Client: The target is an RWD domain-containing protein from Panagrolaimidae.

Target sequence: MDPKDEQQQLDELMVLESVYNNELEVINRKYPNIEVKLTFPTVPEGAQHNFAPEYLFDVSLIAKLPKKYPDELPILSLEGLTEGLNEEANKRLLQELNSIAEQNLGMPMVYAVASELTDKLEKLVKKTANDKYEAEMDARRKEEEEAFKEYEADKVTVESFATWRKAFEEEMRPLKEAMKKALKAKTEGRLTGKQMFLQDKLLGISDLKLIENDKEPISEEFNDKLVVDGIEVDESLFQDDVELPDSDEED

Starting minibinder: SFEDLSIDSLEEKIEENEQEFISLAAELEAVLAQGVKNESPEGMRLWFKRKFAFNRIKELQAVLKEKQQ

Consultant: Every structure and outcome here is computed, so each verdict describes a predicted interface and has no measurement behind it.

Client: The first variant is Lys49→Arg, in the binder's second helix. The lysine forms a salt bridge with target Glu145. What happens?

Consultant: The predicted effect is neutral, so the starting design remains our template, the best design so far. Arginine keeps the charge but finds no lasting partner, which suggests that this bridge is dispensable.

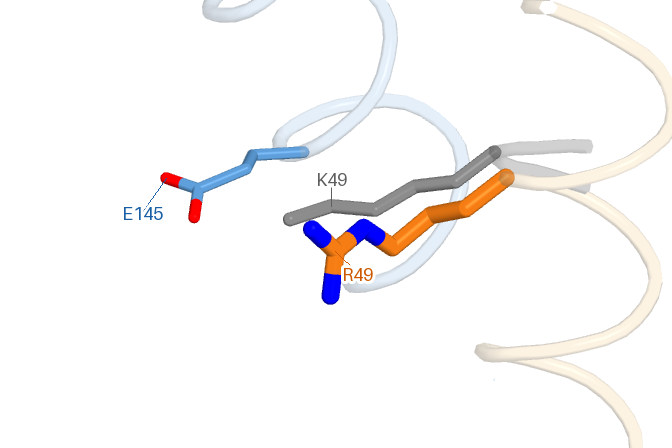
Lys49→Arg beside target Glu145, with the old side chain gray, the new one orange and target residues blue. Throughout, dashed lines are the polar contacts of just the one model drawn; the text goes by what most predictions agree on, which may be fewer bonds.

Client: What about Phe21→Leu, in the first helix, where the ring rests against target Met172?

Consultant: The predicted effect is positive, and this becomes the template. Leucine still meets Met172. Binder Trp47 and Arg50 gain contacts with target Glu169, and Arg50 also reaches target Phe168. A smaller hydrophobic side chain may let the neighboring helix settle better.

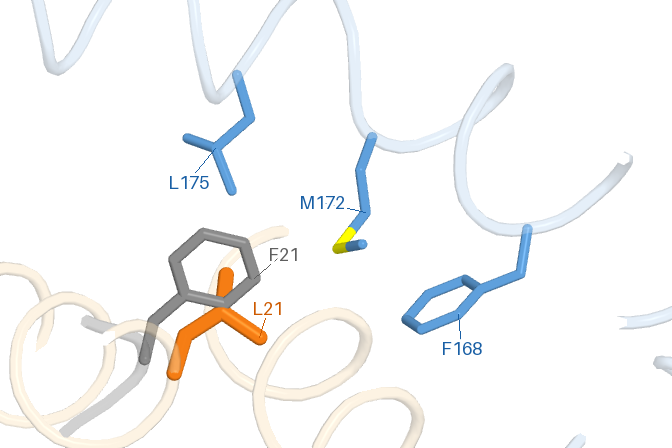
Phe21→Leu with target Phe168, Met172 and Leu175.

Client: Binder Phe52, in the second helix, lies against target Glu144. How does Phe52→Tyr fare?

Consultant: It is neutral in the prediction, and the template stands. Tyrosine keeps that contact and adds packing and a hydrogen bond to the backbone of target Phe238, with no evident benefit.

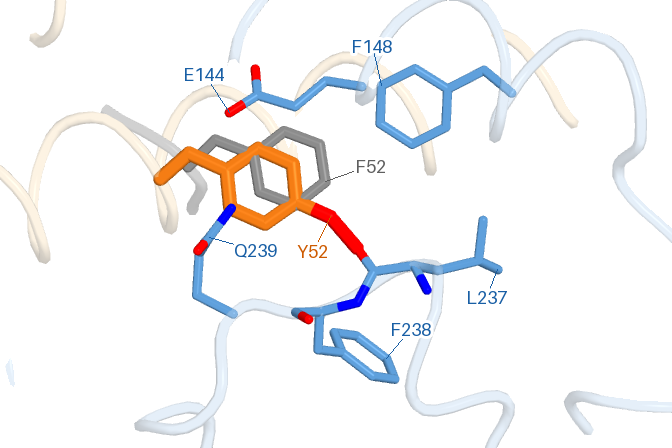
Phe52→Tyr near target Glu144, Phe148 and Phe238.

Client: And Asn55→Arg? That second-helix asparagine has no stable partner on the target.

Consultant: No real change is predicted, so Asn55 stays. Arginine only grazes target Gln239, apparently gaining little from its longer reach.

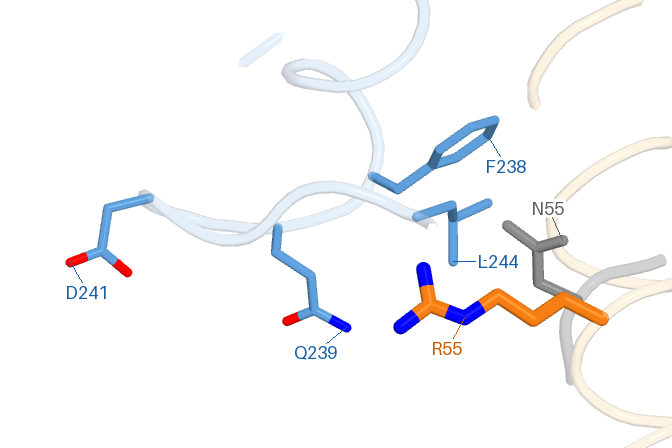
Asn55→Arg near target Phe238, Gln239 and Asp241.

Client: In the binder's connecting loop, Asn38 touches target Arg165 and hydrogen-bonds to the backbone of target Leu210. What does Asn38→Leu do?

Consultant: Its predicted effect is strongly negative, and Asn38 is kept. Leucine contacts target Phe161 and Arg165, but the binder shifts, and its first helix loses contacts with target Met172 and Met179. Leucine's side chain cannot hydrogen-bond, so a polar link that positions the loop may have been lost.

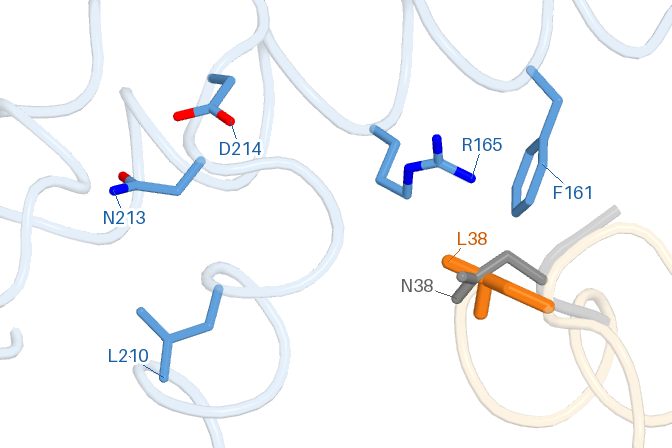
Asn38→Leu among target Phe161, Arg165 and Leu210.

Client: Suppose Leu21→Tyr comes with Asn55→Asp. The leucine touches target Met172, while the asparagine has no regular contact.

Consultant: Together they have a large negative predicted effect, and neither is adopted. The binder moves, with Tyr21 now against target Met179 and Asp55 just brushing target Phe168. A bulky ring may fit poorly, or the acidic target may disfavor the new charge, but the pair leaves the cause open.

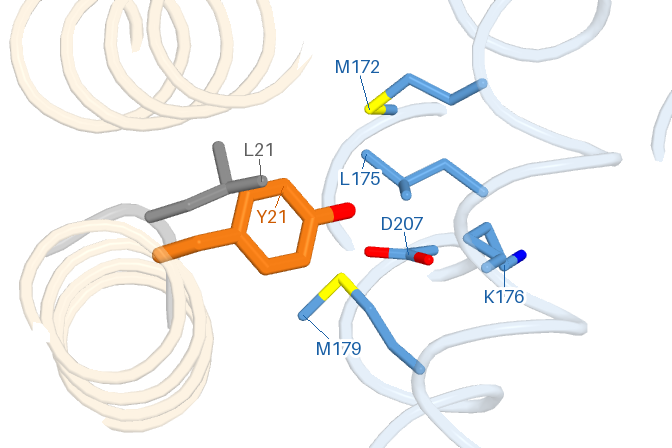
Leu21→Tyr with target Met172, Leu175 and Met179.

Client: How about Leu21→Glu with Ile22→Met? In the template, the leucine meets target Met172, and the isoleucine meets target Met179 and Leu198.

Consultant: The prediction comes out level, leaving the template alone. Glu21 forms a salt bridge with target Lys176, and Met22 lies against target Met179 and Leu203. The bridge may compensate for lost hydrophobic contact, at least with methionine alongside.

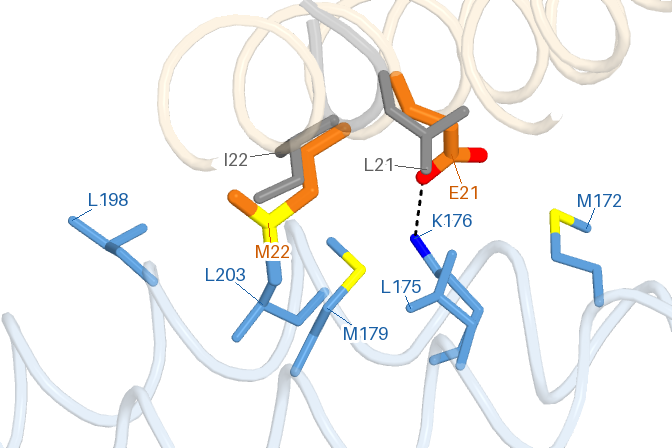
Leu21→Glu and Ile22→Met with target Met172, Lys176, Met179 and Leu203.

Client: Near the end of the binder's second helix, Lys67 hydrogen-bonds to the backbone of target Asn50. What follows from Lys67→Phe?

Consultant: A positive effect is predicted, and Phe67 joins the template. The ring settles against Phe51 and Ala52 in a target loop, while binder Ile7 gains a backbone-to-backbone hydrogen bond with target Asn50. Covering that nonpolar patch is probably worth more than the bond from a flexible lysine.

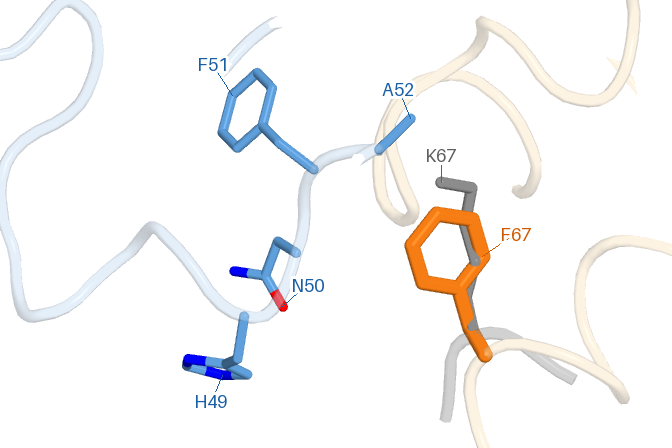
Lys67→Phe beside target Asn50, Phe51 and Ala52.

Client: That Ile7, at the start of the first helix, also rests against target Asn50. What about Ile7→Leu?

Consultant: The predicted effect is sharply negative, so isoleucine stays. The binder can no longer be placed reliably, leaving no new contacts to interpret. Isoleucine branches closer to the backbone than leucine does, and that shape may support the local fit.

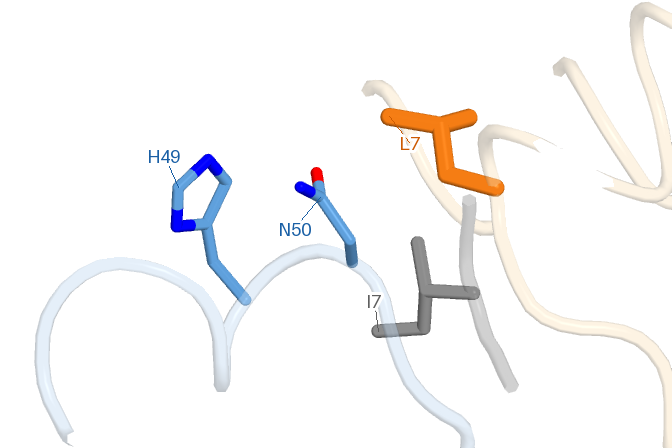
Ile7→Leu beside target His49 and Asn50.

Client: Next, Phe2→Ile together with Phe52→Tyr. Phe2, in the binder's opening loop, touches target Tyr133, Glu136, Met137 and Arg140, while Phe52 touches target Glu144 and Leu244.

Consultant: On balance the predicted effect is neutral, and both phenylalanines remain. Ile2 retains only target Tyr133, and Tyr52 meets target Glu144 and Asp240. Binder Leu5 and Ser9 pick up target Asn130 as other hydrogen bonds disappear, so gains and losses may cancel.

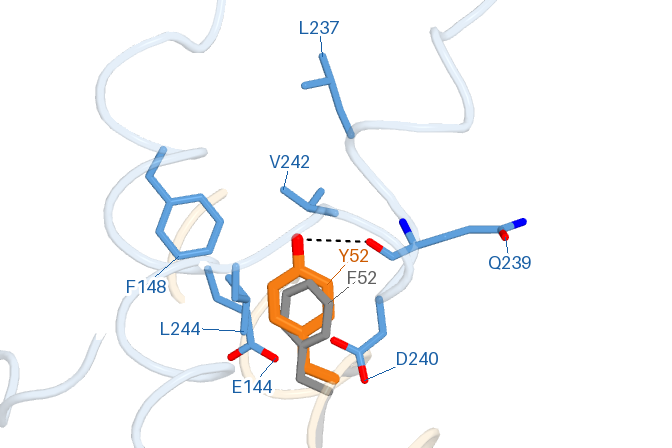
Phe52→Tyr with target Glu144, Asp240 and Leu244.

Client: Binder Glu18, in the first helix, leans on target Met179. How does Glu18→Asp turn out?

Consultant: Strongly negative in the prediction, so the template keeps glutamate. No dependable binding arrangement emerges. Aspartate has the same charge but is a methylene shorter, so the cause could be reduced reach toward Met179 or its weaker tendency to form a helix.

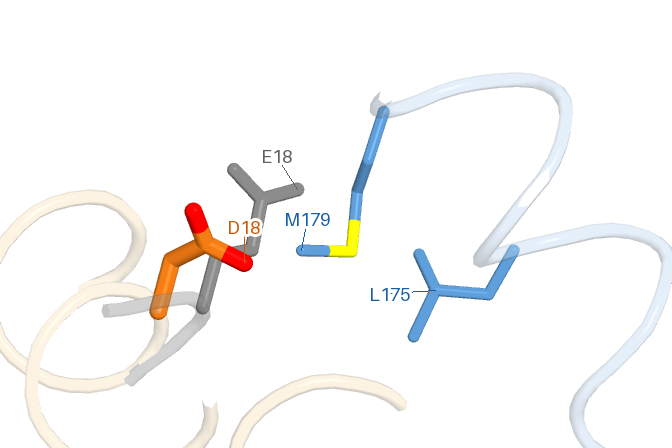
Glu18→Asp laid onto the template's pose, near target Leu175 and Met179.

Client: What of Ser9→Arg with Glu27→His, both in the first helix? The serine skims target Lys126, and the glutamate has no settled contact.

Consultant: For this pair the predicted effect is negative, and it is set aside. Neither new side chain holds on to the target, and the binder changes position. Arginine might be repelled by Lys126, though histidine's part cannot be separated out.

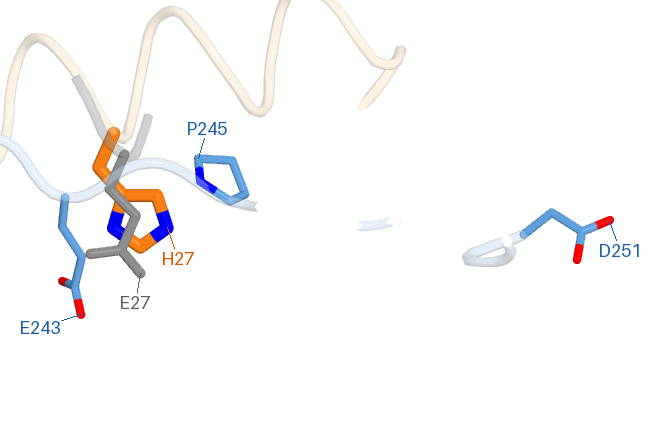
Glu27→His with target Glu243, Pro245 and Asp251.

Client: And Leu60→Met, in the second helix, where leucine only just reaches target Tyr133?

Consultant: The prediction is essentially unchanged, as is the template. Methionine makes fuller contact with the ring, but ordering its flexible chain may offset the gain.

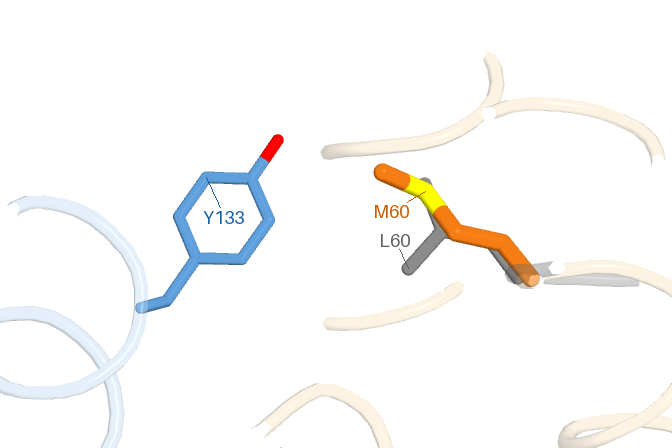
Leu60→Met beside target Tyr133.

Client: Binder Lys13, in the first helix, hydrogen-bonds to target Asn130, lies along Tyr133 and forms a salt bridge with Glu134. What does Lys13→Glu bring?

Consultant: A large negative effect is predicted, and lysine is retained. Glutamate keeps only a faint touch on Tyr133, and the binder shifts, its opening loop losing contact with target Met137 and Tyr55. Reversing the charge likely turns attraction to Glu134 into repulsion.

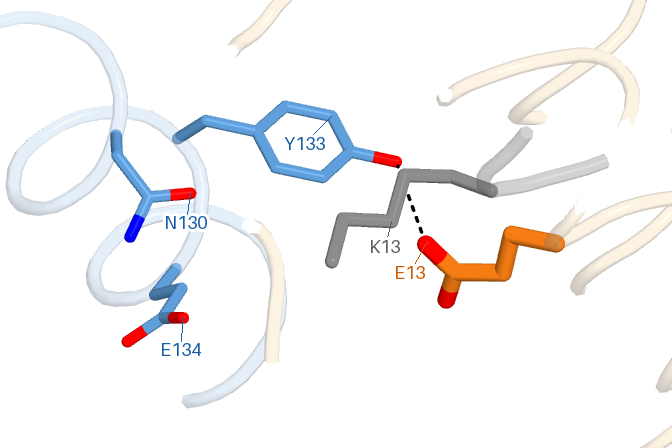
Lys13→Glu with target Asn130, Tyr133 and Glu134.

Client: Consider Ser9→Gln with Glu12→Asp, in the first helix. The serine has its glancing contact with target Lys126, and the glutamate has no consistent partner.

Consultant: Here the predicted effect is positive, and both enter the template. Gln9 lies against target Lys126 and hydrogen-bonds to its backbone, Asp12 stays unengaged, and binder Phe67 adds contact with target Asn50. Glutamine's longer reach is a plausible explanation, but neither substitution appears alone.

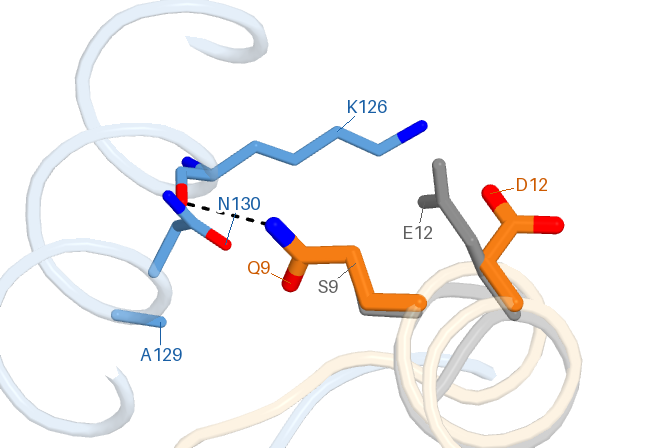
Ser9→Gln and Glu12→Asp near target Lys126, Ala129 and Asn130.

Client: Further along that helix, Asn17 hydrogen-bonds to target Tyr133. What about Asn17→Asp?

Consultant: Its predicted effect is neutral, so Asn17 stays. Aspartate hardly engages Tyr133, but binder Leu60 now contacts that ring, and binder Glu29 pairs with target Lys209. These may make up for the missing bond.

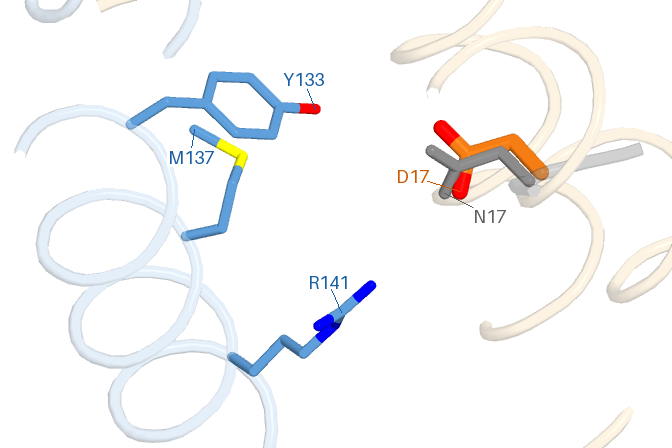
Asn17→Asp with target Tyr133, Met137 and Arg141.

Client: And Asn55→His, at the second-helix position where asparagine lacks a steady partner?

Consultant: Neither gain nor loss is predicted, and the template holds. Histidine finds no partner either, consistent with a position outside the working interface.

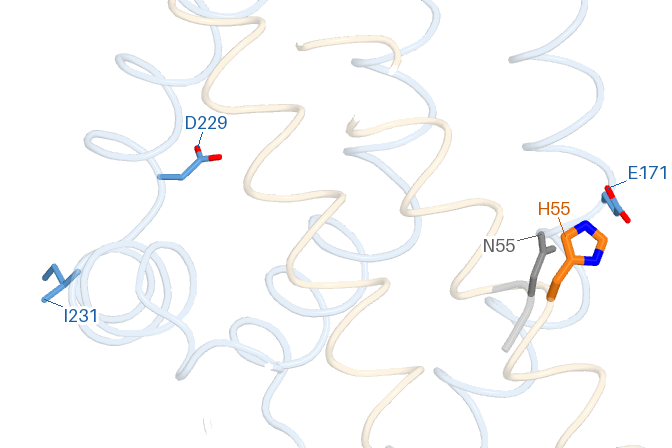
Asn55→His with target Glu171, Asp229 and Ile231.

Client: Which design is best overall?

Consultant: The one carrying Ser9→Gln, Glu12→Asp, Phe21→Leu and Lys67→Phe. Their combined predicted effect relative to the start is strongly positive, and the interface is modelled with confidence.

Final sequence: SFEDLSIDQLEDKIEENEQELISLAAELEAVLAQGVKNESPEGMRLWFKRKFAFNRIKELQAVLKEFQQ

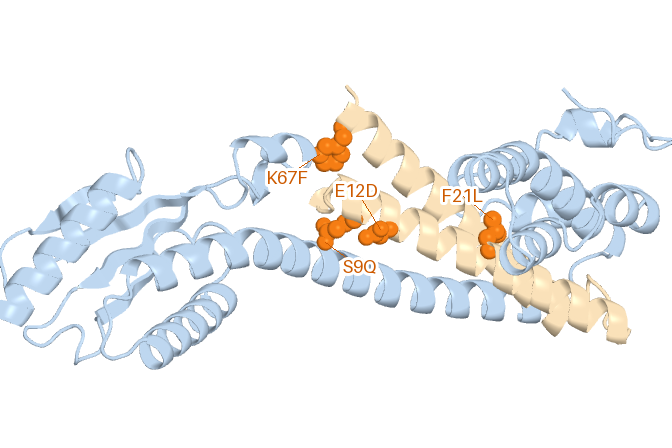
The whole final complex, with the target pale blue, the binder pale orange and side chains that differ from the start as orange spheres.

Client: So what does this target want from a binder?

Consultant: The predictions favor hydrophobic side chains of suitable size: leucine over phenylalanine at binder position 21, against target Met172, and phenylalanine at 67, against target Phe51 and Ala52. Binder Met44, Trp47, Phe48 and Phe54 cover the target's aromatic surface around Phe161, Trp164 and Phe168, although no variant probes them.

They also favor a positive lysine at binder position 13, facing target Glu134, along with isoleucine at 7, glutamate at 18 and a polar asparagine at 38. Glutamine at 9, reaching the target backbone, is favored in company with aspartate at 12.

They disfavor reversing the charge at 13, placing leucine at 38, and the pairs Leu21→Tyr with Asn55→Asp and Ser9→Arg with Glu27→His. Even the conservative Ile7→Leu and Glu18→Asp are predicted to cost a great deal, while extra contacts at 52 and 60 bring no clear predicted gain.